Designing a minibinder against a Polaribacter Lin1244/Lin1753-like protein

A tyrosine, offering both an aromatic face and a hydrogen-bonding tip, marked the site on our target, the Lin1244/Lin1753-like N-terminal domain-containing protein from Polaribacter sp. SA4-10. Every structure and binding effect here was predicted by computer, and none was measured in a laboratory.

The target sequence: MNRKIKRLIKNFSGNGFLIYSFILTEIYRDKGYFLEWDNDADFDIFEALNISENLVNEVVNYSCLIGLFNQELWEEKNIITTKNIQEFWAKVAKIVKRKNQAVISDFLVKT

The starting binder, 73 residues long: NEDLSLEELIDKGLDKIFKLAKKNTKDEKDAEARFAALDHIFLFLMDEEPDPKSYDKIMKIIEKILKKLKKKK

The two are predicted to dock like this:
Amino acid sequence: MNRKIKRLIKNFSGNGFLIYSFILTEIYRDKGYFLEWDNDADFDIFEALNISENLVNEVVNYSCLIGLFNQELWEEKNIITTKNIQEFWAKVAKIVKRKNQAVISDFLVKT
Amino acid sequence: NEDLSLEELIDKGLDKIFKLAKKNTKDEKDAEARFAALDHIFLFLMDEEPDPKSYDKIMKIIEKILKKLKKKK
Repeated sequence: MNRKIKRLIKNFSGNGFLIYSFILTEIYRDKGYFLEWDNDADFDIFEALNISENLVNEVVNYSCLIGLFNQELWEEKNIITTKNIQEFWAKVAKIVKRKNQAVISDFLVKT
Repeated sequence: NEDLSLEELIDKGLDKIFKLAKKNTKDEKDAEARFAALDHIFLFLMDEEPDPKSYDKIMKIIEKILKKLKKKK
């Protein structure tokens, strides 16, 4: 399933891509390679972007379906991440001057 | 016009994203998160369409998303 981001854009247009970009920003904000989806996450996205909670959930579910996010961690633990995100974070942590380079251990996604 | 290689365009794009992510922000953590997210998206789009001719289209997408992400409530 190549062209995952283009497929997301095709299915949800600009708002879907904006939701994905916002979530990706939140993934990299604190822990650097995963996001714990709490009870207020849908509201926070609505408040920041003025996008319905329904559309947010549809984008997250579709992102899992096509492999942009790991489906098992999402469904079982409310964790948003994937192998590509974790591999990218290992590279970018050096660029953004986080001196303790992220050791990817919690919620590690295997091949 | 002198055409840059795909690799040179990728380097150019990453540099531009770095500058855009830091522009008009005092919150360094927020700028770093946006940089990482937009770099990730840029590299994915360039890999999905690995053609120098796609660079301008992809950068316009990145810039449009960044403007919307910077909008405050």

That tyrosine was the target's Y28, and the binder faced the site with its second and third helices. Each trial changed the best design so far, which we will call the baseline.

1. We began with L45K and E49R. In helix 2, L45 had packed on target I5, while E49, in the following loop, formed a salt bridge with target K6. This variant was expected to bind far more weakly than the baseline. No reliable pose emerged. A charge beside a hydrocarbon and an arginine facing a lysine could each have been responsible.

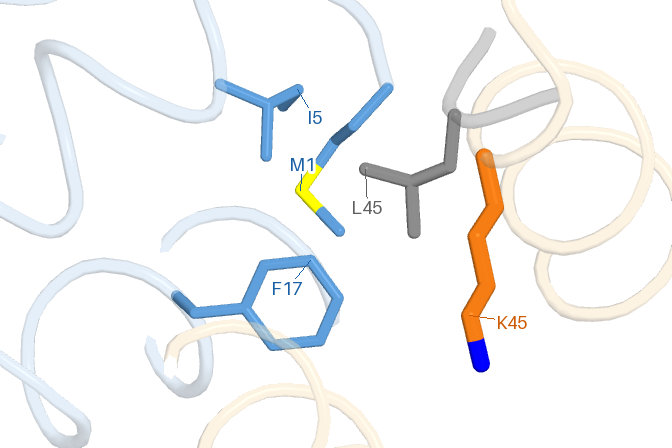
L45K near target M1, I5 and F17, with the old side chain gray, the new one orange and target residues blue. In every panel, a dashed line is a polar contact in that particular model; the description keeps to bonds found in a majority of the models.

2. Next came E49Q and K68F, replacing the partner of target K6 and a helix 3 lysine that lay against target L18. In terms of predicted binding, this was a long step backward. The complex could not be placed with confidence. Losing the salt bridge may have mattered, but so may the bulky ring.

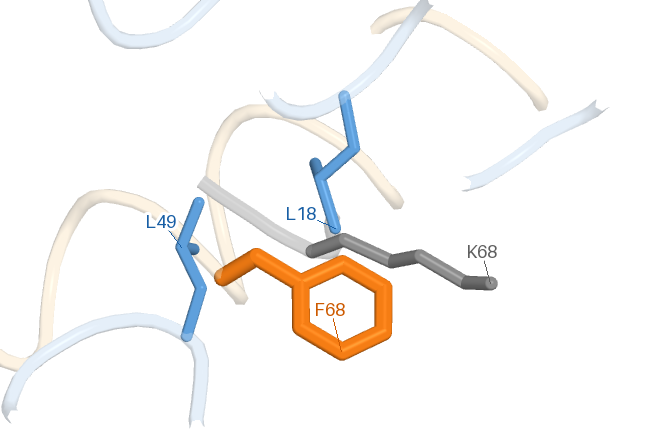
K68F with target L18 and L49.

3. E32W was paired with E48D, both in helix 2. E32 had touched target V96, and E48 had hydrogen-bonded to the backbone of target K4, I5 and K6. Binding was computed to be weaker than the baseline's. W32 reached target V92, V96, R98 and the Y28 backbone. D48 formed a salt bridge with target K6 but lost the backbone bonds, perhaps outweighing the tryptophan's new contacts.

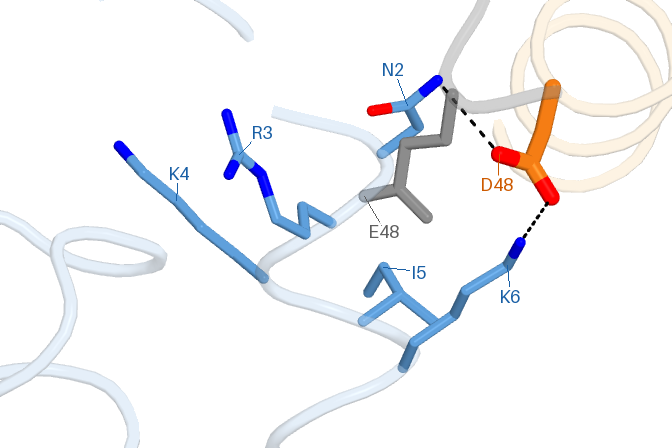
E48D beside target N2, R3, K4, I5 and K6.

4. A33G removed a helix 2 methyl group that nestled against target T25 and R29. Predicted binding went down. Glycine only grazed those residues, and the binder's E48 lost some of its backbone bonds. The methyl probably both filled a small space and steadied the helix.

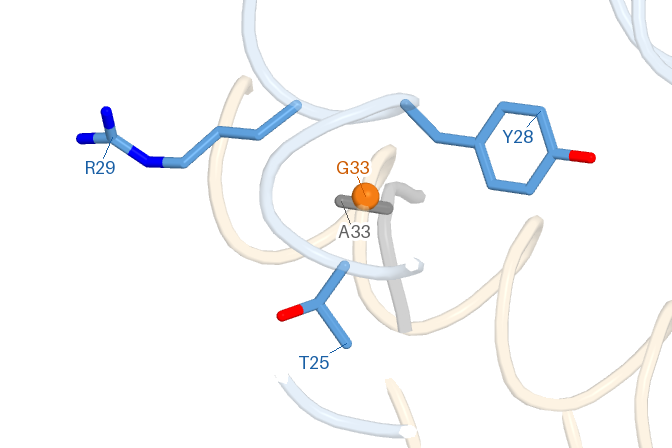
A33G with target T25, Y28 and R29.

5. We then come to E32I, H40L and F44D. E32 had touched target V96, and F44 target I5 and N84. H40 had sat among target L24, I85 and F88, hydrogen-bonding to Y28 and N84. With these changes, the modelled hold loosened. The pose shifted: I32 still met V96, L40 touched Y28 and F88 without hydrogen bonds, and D44 left I5. Either lost polar bonds or lost hydrophobic packing could explain it.

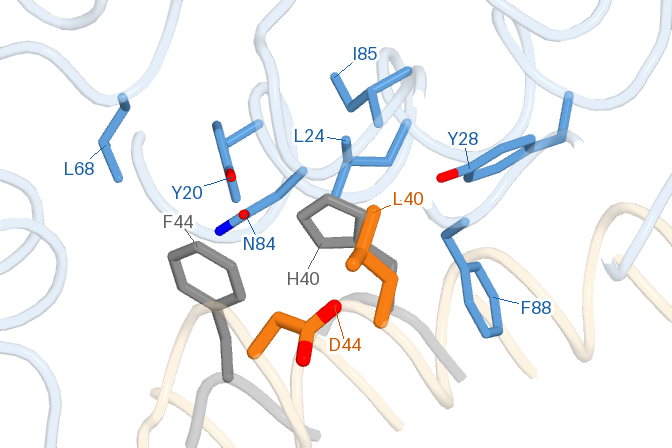
H40L and F44D amid target Y20, L24, Y28, L68, N84, I85 and F88.

6. A33H put a ring where alanine had met target T25 and R29. The substitution reduced predicted affinity. Histidine merely brushed R29, the binder moved, and its salt bridges to target R29 and D30 disappeared. With glycine also disfavored, the space seemed sized for a methyl.

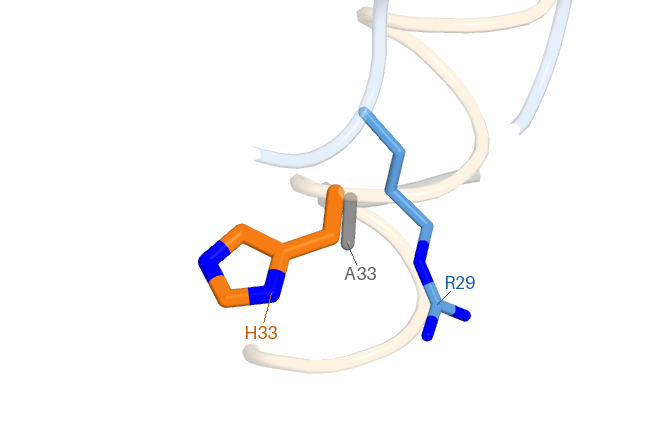
A33H near target R29, with the old binder overlaid on the new pose.

7. F44M replaced the phenylalanine resting on target I5 and N84. This variant was expected to bind more strongly, and it became the baseline. Methionine kept the I5 contact and gave up N84. The contacts did not explain the gain, though a flexible hydrophobic chain may have fitted more comfortably than a ring.

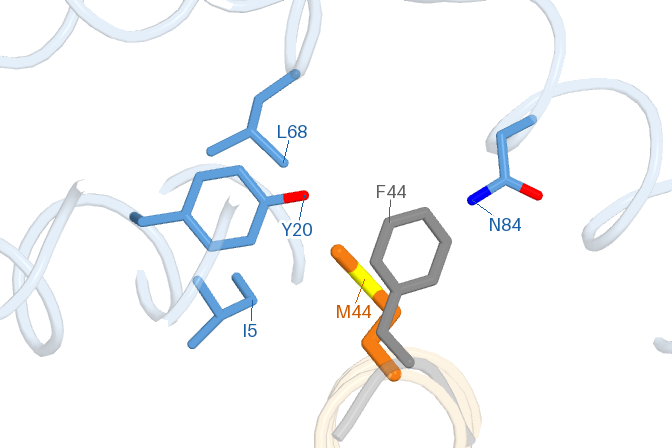
F44M with target I5, Y20, L68 and N84.

8. L69Y altered a helix 3 leucine packed on target L18, S21 and F22. For predicted binding, this was a step backward. Tyrosine hydrogen-bonded to target T25 and the backbone of S21 and F22, but left L18. The new polar bonds apparently did not repay the leucine's hydrophobic fit.

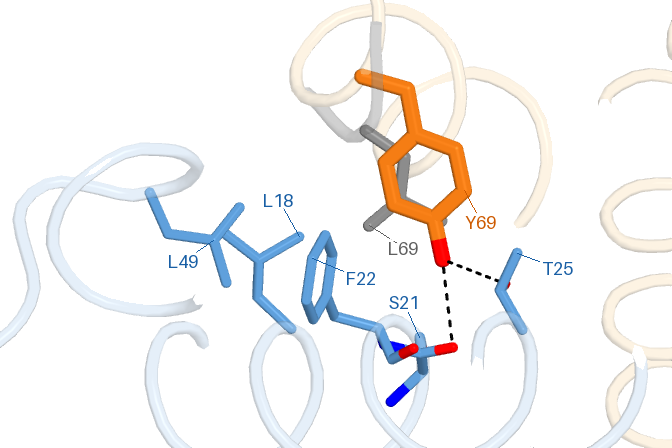
L69Y with target L18, S21, F22, T25 and L49.

9. E32I and H40L returned, now with L69F. E32 had touched target V96 and paired with R98, H40 had bonded to target Y28 and N84, and L69 had lain on target L18, S21 and F22. Computed binding was far weaker than the baseline's. No credible pose was found. Losing the histidine's bonds was a plausible cause, though H40L was never tried alone.

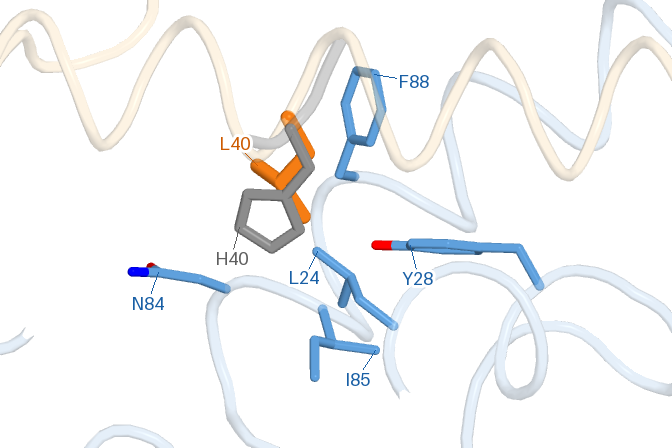
H40L among target L24, Y28, N84, I85 and F88.

10. E48D, by itself, shortened the glutamate that bonded to the backbone of target K4, I5 and K6. Predicted binding fell. Aspartate touched target R3 and K6 but made none of those bonds. Since the charge was unchanged, reach probably mattered: glutamate could get to the exposed amides at the start of the target's helix.

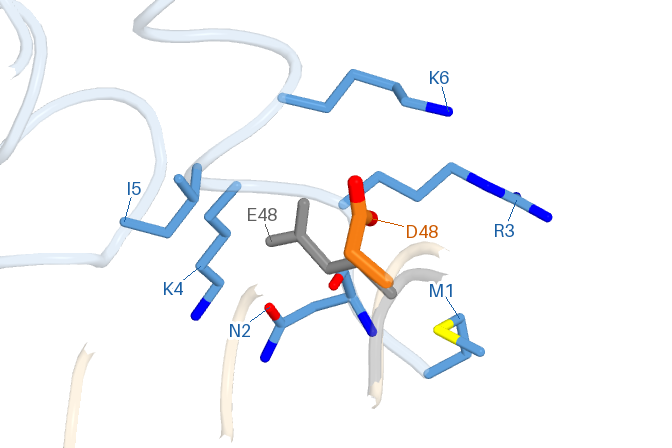
E48D alongside target residues M1 through K6.

11. K29R came with E48M. The binder's K29, in helix 2, had formed a salt bridge with target D30 close to target R98, and E48 had held the backbone of target K4 to K6. With both changes, the modelled hold loosened greatly. No dependable pose remained. Methionine had the length but no carboxylate for those amides, making it the likelier cause.

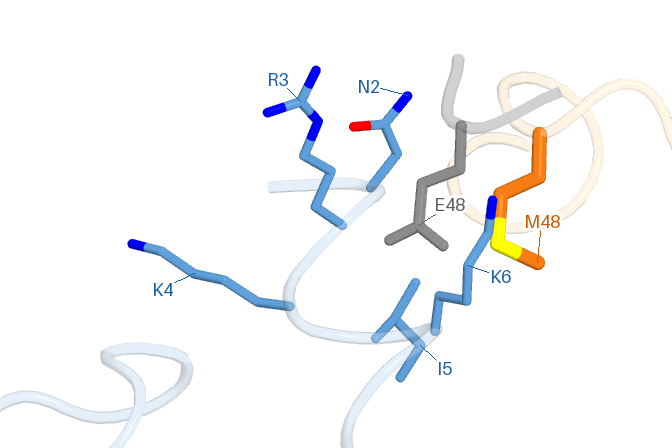
E48M beside target residues N2 through K6.

12. K29R was then combined with I65T, replacing the partner of target D30 and a helix 3 isoleucine on target F17. The pair enhanced predicted affinity and was carried forward. The new arginine packed on target R29 and R98 and bonded to the backbone of target R29, while T65 kept the F17 contact. That backbone bond may have helped despite the nearby positive charges, but neither change was isolated.

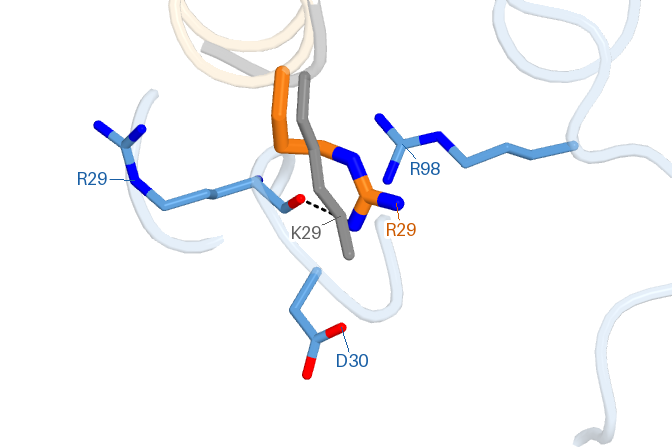
The binder's K29R with target R29, D30 and R98.

13. D30T, L38F and K72R arrived together. In helix 2, the binder's D30 had formed a salt bridge with target R29, and L38 had no lasting target contact. K72, in the tail, had just grazed target A48. This variant was expected to bind more strongly and became the baseline. T30 hydrogen-bonded to target R29, which gained a salt bridge with binder D27. F38 packed on target S21 and T25, and R72 paired with target E26. Any of these could have contributed.

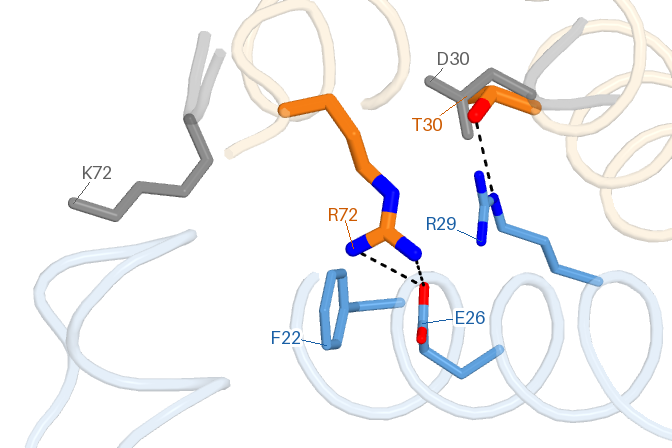
K72R and D30T with target F22, E26 and R29, the old binder overlaid on the new pose.

14. F18Y added a hydroxyl to a helix 1 residue with no persistent target contact. In predicted binding, it was neither a gain nor a loss, and the baseline stood. Tyrosine also stayed clear of the target, presumably explaining the indifference.

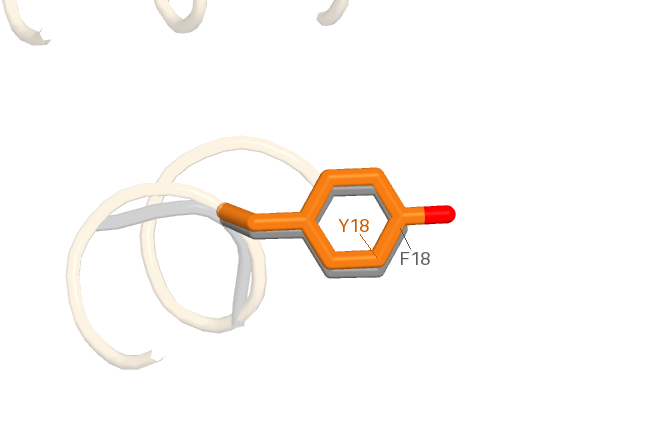
F18Y, with no target residue near enough to draw.

15. A33G was joined with L69Y. A33 now rested on target Y28 and R29, and L69 on target L18 and F22. Computed binding was far weaker than the baseline's. The pose became uncertain. Each change had been unfavorable alone, so their costs may have compounded.

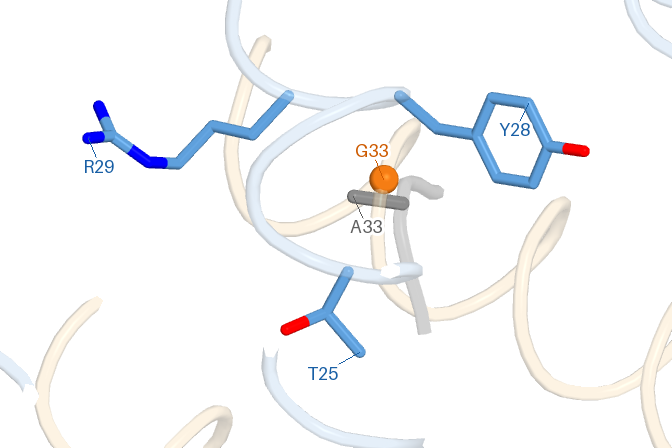
A33G near target T25, Y28 and R29.

16. F18Y and A33G changed the noncontacting phenylalanine and the alanine on target Y28 and R29. Predicted binding dropped sharply. Y18 still made no steady contact, G33 scarcely reached the target, and the pose shifted, parting binder D27 and T30 from target R29. As F18Y alone had been neutral, glycine was the probable cause.

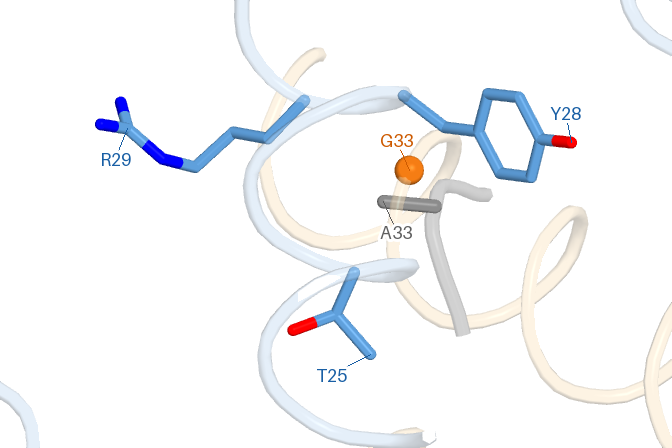
A33G shown against target T25, Y28 and R29.

The best design overall came from trial 13 and carried K29R, D30T, L38F, F44M, I65T and K72R. Its interface was modelled with confidence, and it was predicted to bind far better than the start.

Its sequence: NEDLSLEELIDKGLDKIFKLAKKNTKDERTAEARFAAFDHIFLMLMDEEPDPKSYDKIMKIIEKTLKKLKKRK

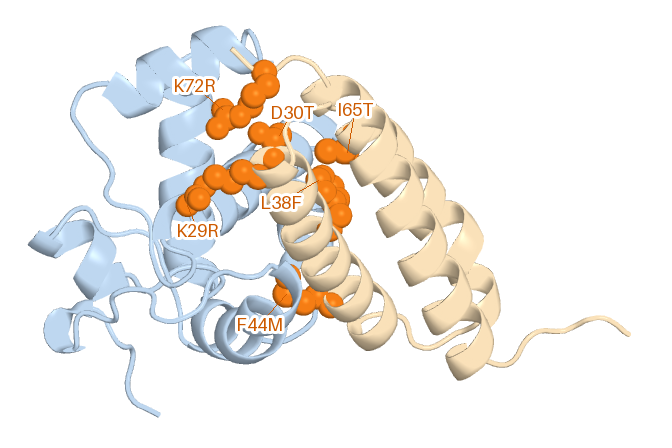
The final complex, with the target pale blue, the binder pale orange and side chains differing from the start as orange spheres.

So what did this target want? The predictions most clearly favored glutamate at binder position 48, reaching the backbone of target K4 to K6, and alanine at 33, against target Y28 and R29. They preferred methionine to phenylalanine at 44, on target I5, and leucine to tyrosine at 69, on target L18 and F22. The binder's A37, I41 and I61, never varied, supplied further hydrophobic packing.

On evidence from combined changes only, they favored keeping binder H40 bonded to target Y28 and N84, L45 on target I5, and E49 paired with target K6. The same caution applied to arginines at 29 and 72, threonines at 30 and 65, and phenylalanine at 38. The things to avoid, by these predictions, were shortening or neutralizing position 48, shrinking or enlarging 33, placing an aromatic ring at 69, and probably putting charges against target I5.